Mutations in a minibinder against a Bacteroidota EF-Tu/EF1A C-terminal domain-containing protein

The target was a Bacteroidota protein annotated as containing a translation elongation factor EF-Tu/EF1A C-terminal domain. The binding site combined strands with neighbouring loops and presented aromatic, charged and backbone groups. All structures and binding outcomes described here were computed, and none was measured experimentally.

Target sequence: MEKLFKIKAEIKVDEKSVRTWPIKNGYRPGFNFINESQTSGSIKLLEKDSLKPGDLGRVEISFVSDALLGKIDFGTEFKFYEGRNEIGKGKVLQILGWLEHCNL

Starting binder, 92 residues: MATLDDLERYLDYAIDRMEDIAKKEGSEKAQYDLDVFVDQVDLFLDSVKNSPSRKDVLLNQSLGLEYQANQFSGFKVDMEELKKIVKELANQ

The two are predicted to dock like this:
């Protein structure tokens, strides 16, 4: 079994995002927390099938390491990127934890 | 034995292949995905050079590169070899 660091967040795709194609489950942008290097995480949409520029959505984000554990909390704001392009921003709603992921 | 030069050569090869695919396809999306991959390669190599001890960041960034490479149909980057190289560099 593998562990993932999971959070719930609300994200908004910038209205002027250069990415115009829909964001769907499995999307893996780079996240920037507290002006650190970008680290990728996988997005799971909780409410909608996709997000387009200007859309707001609740998501679950999974990271393959616990590097952010204890460094971010409820209300932490962040940006997400494709390469150097800022695609949107978000806010942490809940720290779910460093959890085992079992794929049966 | 993997080196930084090996990593750079492999990523340059991947970029060249993706450039060929994007040119052949001619779509705005293919060009966008290529530009993202190139940017992410630059950011990744910068992390390898400046923060090689951040193994978690390097692993996460390599997964991001894999994701972007998989957006190209008809091209299959050997991402297992890339991950192996990254692991070896991060363990030095």
């Amino acid at each position: 079994m593998e562990k993932l660091f999971k959070i719930k967040a609300e994200i908004k795709v910038d209205e002027k995002s250069v990415r115009t194609w829909p964001i769907k489950n499995g999307y893996r942008p780079g996240f920037n927390f507290i002006n650190e290097s970008q680290t990728s995480g996988s997005i799971k949409l909780l409410e909608k099938d996709s997000l387009k520029p200007g859309d707001l959505g609740r998501v679950e984000i999974s990271f393959v390491s616990d590097a952010l554990l204890g460094k971010i909390d409820f209300g932490t704001e962040f940006k997400f990127y494709e390469g150097r392009n800022e695609i949107g921003k978000g806010k942490v709603l809940q720290i779910l934890g460093w959890l085992e992921h079992c794929n049966l | 034995m993997a080196t930084l030069d090996d990593l750079e050569r492999y990523l340059d090869y991947a970029i060249d292949r993706m450039e060929d695919i994007a040119k052949k396809e001619g779509s705005e999306k293919a060009q966008y995905d290529l530009d993202v991959f190139v940017d992410q390669v630059d950011l990744f190599l910068d992390s390898v050079k400046n923060s090689p001890s951040r193994k978690d960041v390097l692993l996460n960034q390599s997964l991001g590169l894999e994701y972007q490479a998989n957006q190209f149909s008809g091209f299959k980057v050997d991402m297992e070899e890339l991950k192996k190289i990254v692991k070896e560099l991060a363990n030095q």

In the starting model, binder helix 2 ran from target W21 past target E82, G83 and R84, while helix 3 lay against target Y27, R28, T39, S40 and V64. Each mutant was built on, and compared with, the best design so far, and its mutations were carried forward only where stated.

In this binder, Y32→R, V36→L and D39→E together were predicted to reduce binding greatly. All lay on helix 2. Y32 had packed against target V18, R19, W21 and E82 and hydrogen-bonded to E82, V36 had rested on the same glutamate, and D39 had hydrogen-bonded to the backbone of target R84. The mutant could not be placed reliably on the target, and no single mutation could be blamed.

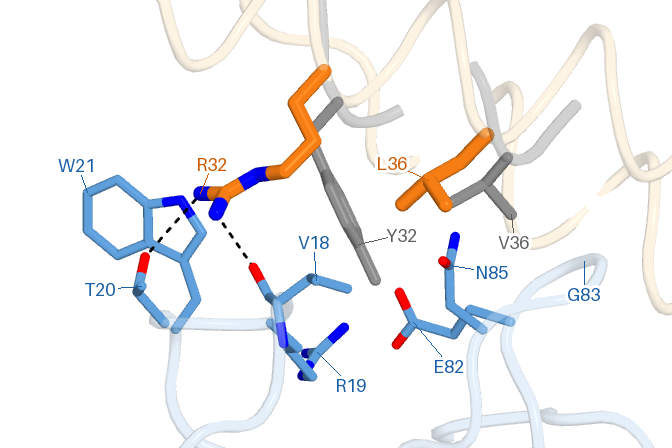
Y32→R and V36→L are shown near target V18, W21 and E82, with old side chains gray, new ones orange and target residues blue. These views use one predicted model apiece and draw its polar contacts as dashes; the text counts only contacts that most of the models share.

With D42→A installed, the design was predicted to be a roughly equivalent binder. Both aspartate and alanine at this helix 2 position only grazed target R84, suggesting that the carboxylate contributed little in this design.

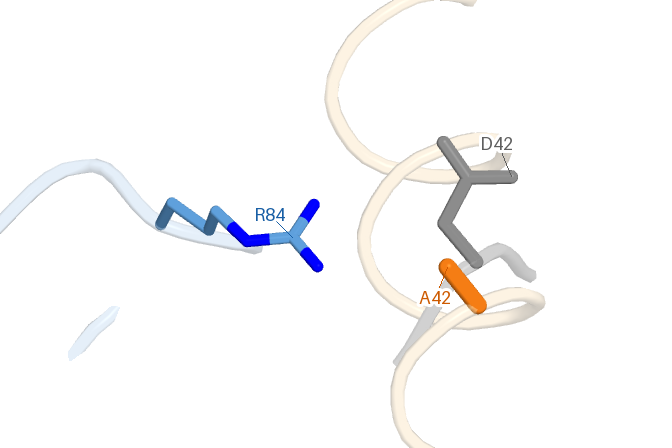
D42→A is shown beside target R84.

For mutant D42→Q, predicted target binding was enhanced. The neutral glutamine also only brushed target R84, so its own contacts did not explain the gain. Elsewhere, binder N60 and Q61 acquired hydrogen bonds to the backbone of target V64 and S40, respectively, although the former had also appeared with alanine. This mutant became the best design so far.

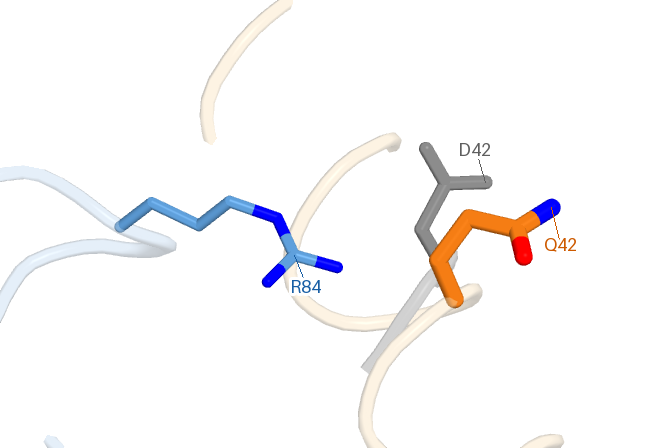
D42→Q is shown beside target R84.

The helix 2 combination Y32→E, Q40→F and L43→V sharply reduced predicted binding, and the model gave no dependable complex. Q40 had scarcely reached target G83, and L43 had packed on target R84. Replacing the Y32 ring with a carboxylate near target E82 could have both removed packing and introduced repulsion, but that mutation was not isolated.

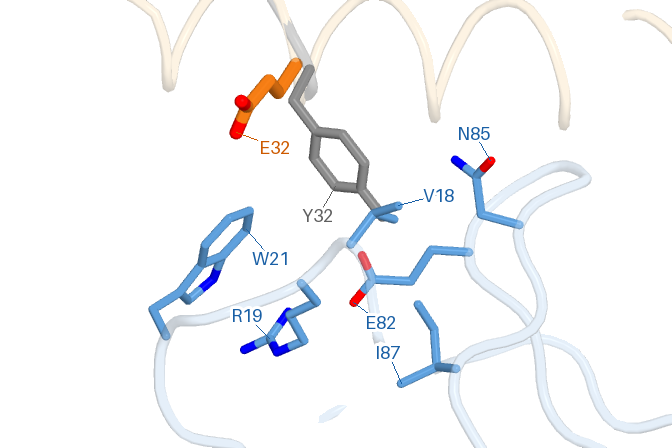
Y32→E is shown near target V18, W21 and E82, with the mutant overlaid on the earlier design's pose.

With I15→K, the model predicted an inferior binder. Neither residue at this helix 1 position made steady contact with the target, yet binder R54 lost a salt bridge to target D66 and binder D56 lost its contacts with target S65. A charge in place of a hydrophobic side chain may have disturbed the binder's own helix packing.

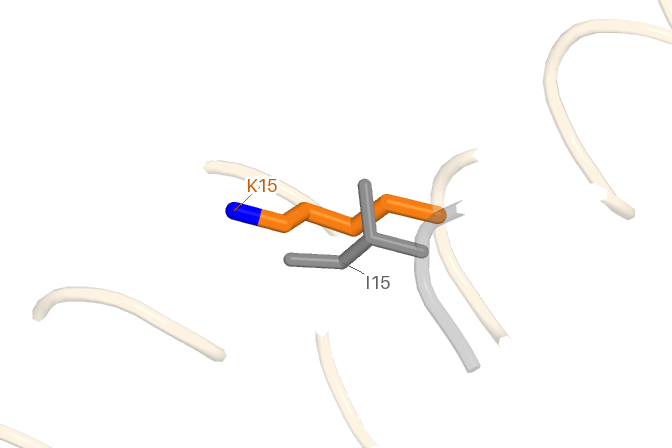
I15→K is shown with no target residue close enough to draw.

Mutant S47→N showed diminished target binding in the prediction. The helix 2 serine had no steady target contact, and the asparagine only skimmed target S37. Binder R54 lost its salt bridge to target D66 and binder N60 its hydrogen bond to the backbone of target V64, so any effect was probably indirect.

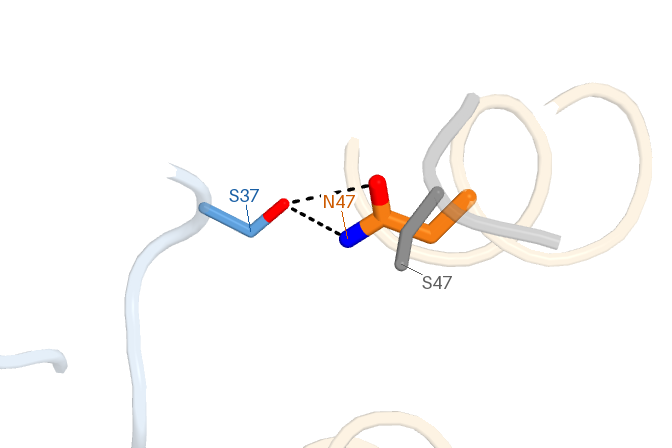
S47→N is shown beside target S37.

Together, A14→I, Q42→D and D78→E were predicted to boost binding. Positions 14 and 78, on helices 1 and 4, stayed clear of the target. The restored D42 now formed a salt bridge with target R84, which it had only grazed in the starting design, and binder Q40 and L43 gained contacts with target G83. Charge pairing was a plausible contributor, but the credit could not be divided. All three mutations were carried forward.

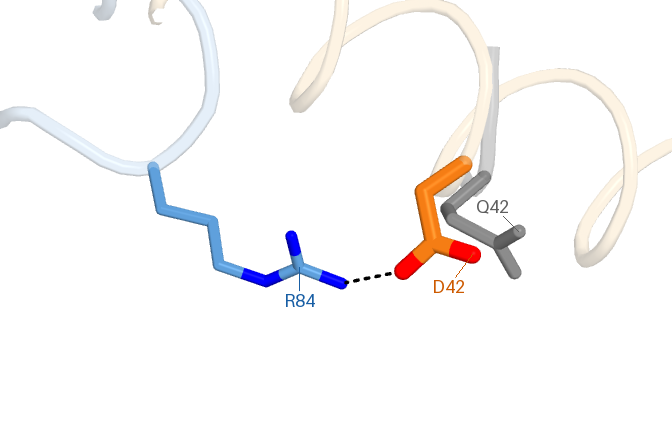
Q42→D is shown beside target R84.

With Y32→W, L63→I and Y67→R installed, the design was expected to be a far inferior binder, and its position on the target was uncertain. Besides replacing the helix 2 tyrosine, this mutant altered helix 3, where L63 had packed on target R28 and V64, and Y67 on target Y27 and R28. Tryptophan lacks tyrosine's hydroxyl, isoleucine branches closer to the backbone, and arginine could repel target R28. Any of these might have contributed.

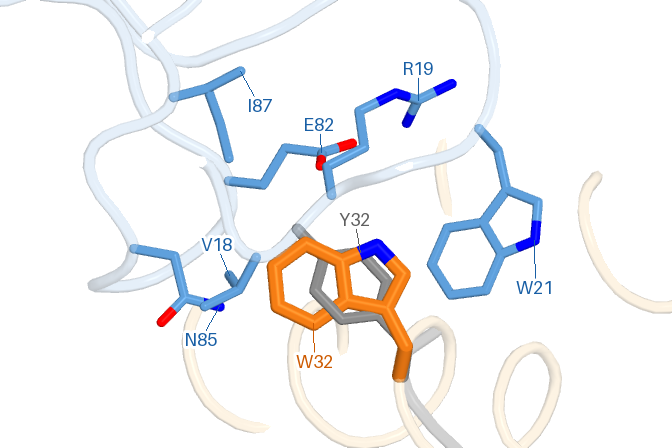
Y32→W is shown near target V18, W21 and E82, with the mutant overlaid on the earlier design's pose.

For mutant P52→S, computed binding was diminished. Neither side chain at this loop position held a target contact, and binder R54 and D56 actually regained their contacts with target D66 and S65. The contacts therefore did not explain the loss, although proline may have usefully stiffened the loop.

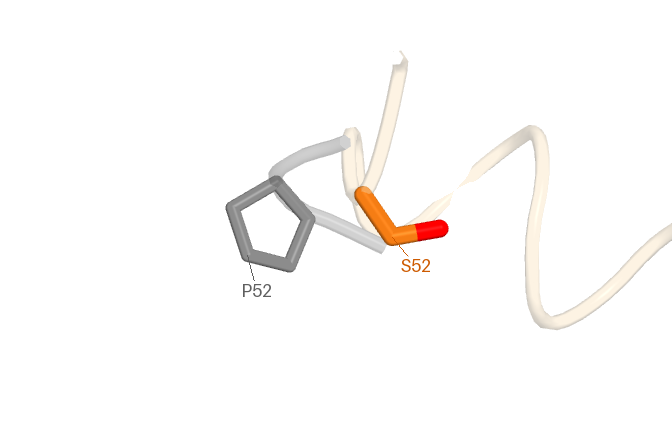
P52→S is shown with no target residue close enough to draw.

In this binder, K29→E was predicted to reduce binding. Both residues packed against target W21 from helix 2, while binder L43 lost contact with target G83. Lysine's longer hydrocarbon stem and positive charge may suit the electron-rich indole ring better than a carboxylate does.

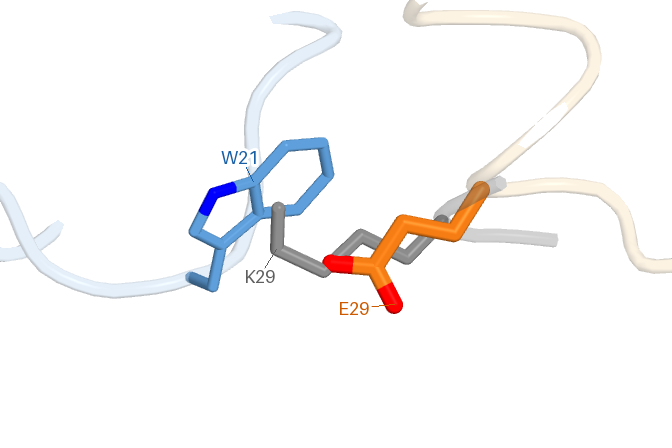
K29→E is shown beside target W21.

With S47→N installed on the updated background, the model predicted a superior binder. Neither serine nor asparagine touched the target steadily. Binder Y67 extended its packing to target G26, while binder Q40 lost its contacts with target G83. These shifts gave no clear explanation, and the opposite outcome earlier suggested a dependence on the surrounding sequence. The mutant became the best design so far.

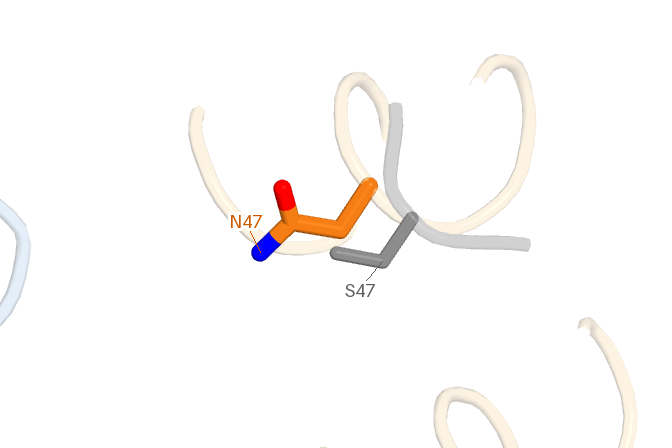
S47→N is shown with no target residue close enough to draw.

Mutant L63→K had diminished predicted binding. Lysine still packed on target R28 and V64, as leucine had, but it probably matched the nonpolar valine less well and brought a positive charge near the arginine.

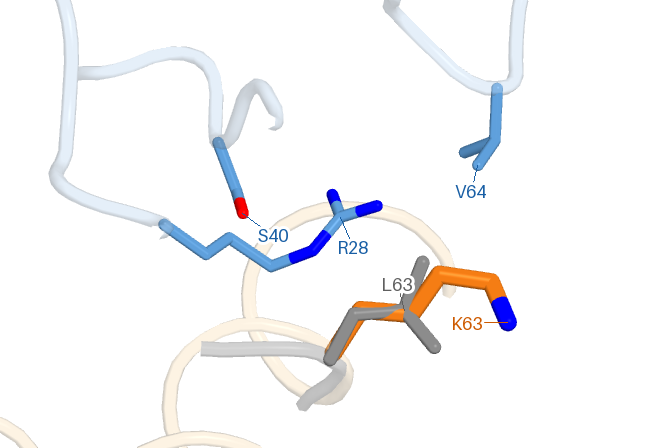
L63→K is shown among target R28, S40 and V64.

The mutation E28→Y, on helix 2, was predicted to reduce binding. Tyrosine packed on target W21 just as glutamate had, but binder Y32 lost target R19 and binder Y67 lost target G26. The bulkier ring may have displaced the binder enough to outweigh any aromatic packing.

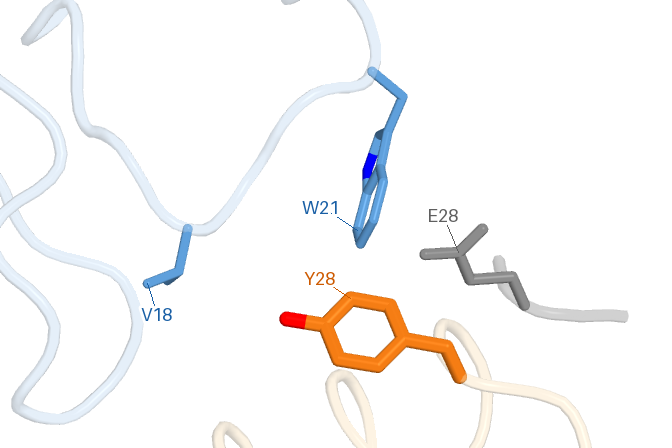
E28→Y is shown near target V18 and W21.

With Q40→R, the design was modelled as a roughly equivalent binder. Glutamine had only brushed target E82 and G83, whereas arginine reached the backbone of target R28 and hydrogen-bonded to it. Binder N60 also gained hydrogen bonding to target S40. The cost of ordering and desolvating a long charged side chain may have offset these additions.

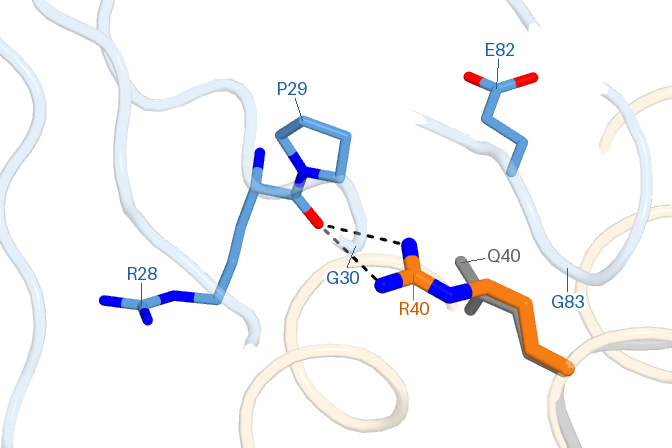
Q40→R is shown near target R28, E82 and G83.

For mutant K29→M, D39→H and D42→W, predicted target binding was greatly diminished. M29 stayed on target W21. H39 packed on target G83 and R84 but lacked the aspartate's salt bridge and backbone hydrogen bond to R84, and W42 lost the other salt bridge and made no steady contact. Removing both acids beside the arginine was a likely cause, though not separable from the change at position 29.

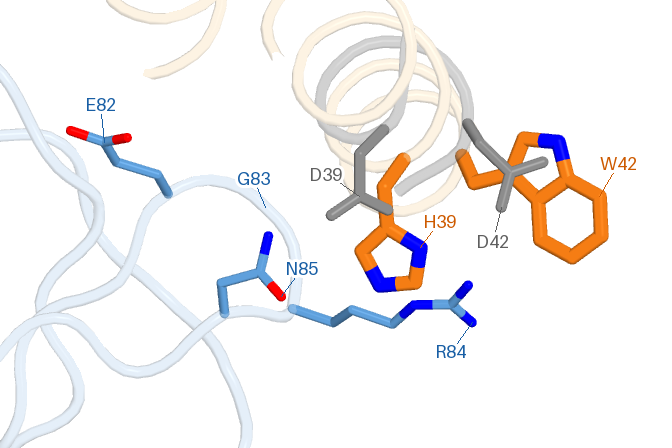
D39→H and D42→W are shown near target G83 and R84.

On its own, Y32→I was predicted to reduce binding greatly. Isoleucine retained packing on target W21 but lost target V18, R19 and E82, including the hydrogen bond. Hydrophobicity alone thus appeared insufficient, and the position seemed to need the reach and hydroxyl of tyrosine, in keeping with the earlier combinations that replaced it.

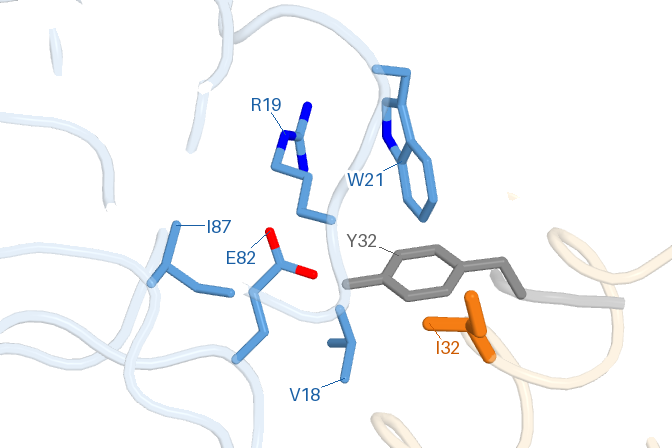
Y32→I is shown among target V18, R19, W21 and E82.

With Q61→E installed on helix 3, the model predicted a far inferior binder. Glutamine had hydrogen-bonded to the backbone of target Q38, whereas glutamate packed on target T39 and S40 and bonded to the S40 backbone. Binder N60 lost target T39, and binder E28 lost target W21. An amide can donate a hydrogen bond and a carboxylate cannot, which may have forced a less favorable register along the strand.

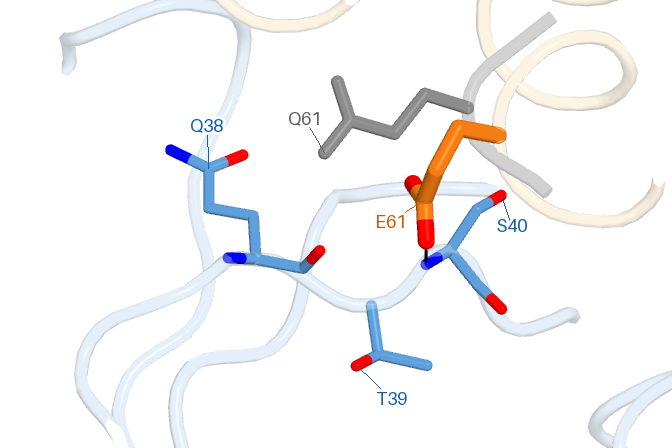
Q61→E is shown beside target Q38, T39 and S40.

Mutant K29→P showed greatly diminished binding in the prediction. Proline still touched target W21, but its neighbours slipped, with binder E28 losing W21 and binder Y32 losing target R19. Proline has no backbone amide hydrogen and probably distorted this part of helix 2.

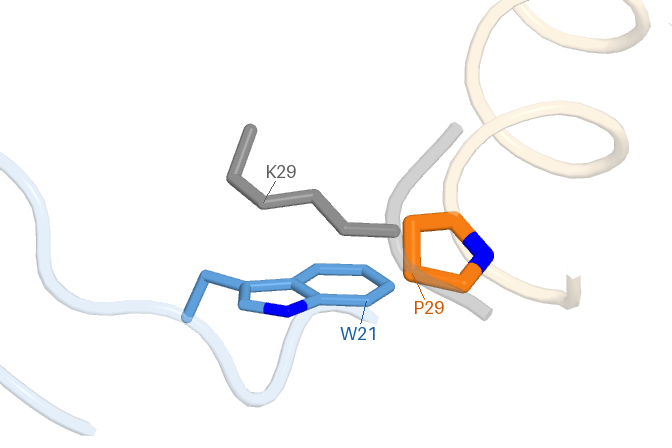
K29→P is shown beside target W21.

In combination, K29→L, D39→E and Y67→D were predicted to reduce binding substantially. L29 remained on target W21, and E39 preserved the salt bridge and backbone hydrogen bond to target R84. D67 kept target R28 but lost the tyrosine's packing on target G26 and Y27, and binder N60 lost contacts with target T39 and S40. Loss of the ring was a plausible cause, but it was not tested alone.

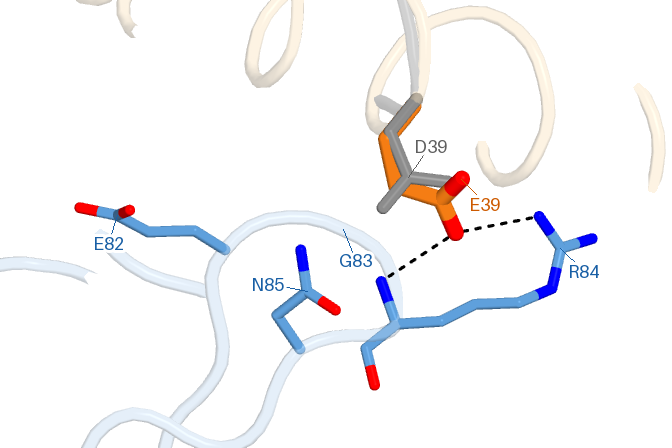
D39→E is shown near target E82, G83 and R84.

The best design overall carried A14→I, S47→N and D78→E, with position 42 back at its original aspartate. It had a confidently modelled interface and was predicted to bind far better than the starting design, although none of these three side chains touched the target steadily.

Final binder: MATLDDLERYLDYIIDRMEDIAKKEGSEKAQYDLDVFVDQVDLFLDNVKNSPSRKDVLLNQSLGLEYQANQFSGFKVEMEELKKIVKELANQ

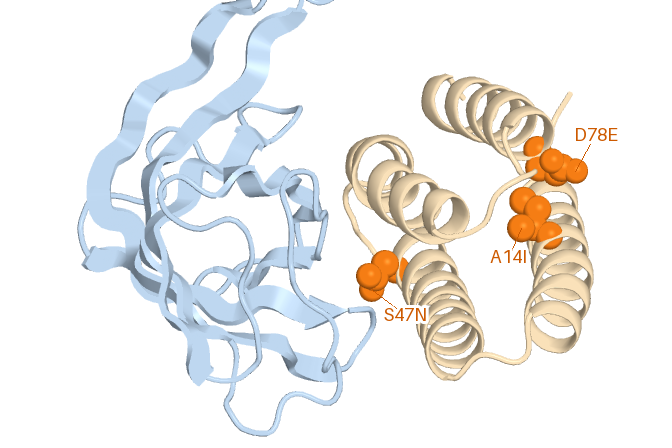
The final complex is shown with the target pale blue, the binder pale orange and side chains that differ from the start as orange spheres.

The predictions favored a binder that gripped this target with two helices. On helix 2, they favored tyrosine at position 32 to span target V18, R19, W21 and E82, with E28 and K29 against target W21. Aspartates at 39 and 42 paired with target R84, although 42 tolerated neutral residues in an earlier background, and V36 and L43 supplied flanking packing. On helix 3, the predictions favored a neutral amide at 61 for the target's backbone, alongside N60, and leucine at 63 against target R28 and V64. Y67 covered target G26 to R28, but was only ever replaced in combinations. The predictions argued against replacing Y32, a bulky ring at 28, an acid or proline at 29, an acid at 61, lysine at 63, and losing I15 or P52 away from the interface. Additional contacts did not by themselves improve predicted binding, and a mutation disfavored in one background could be favored in another.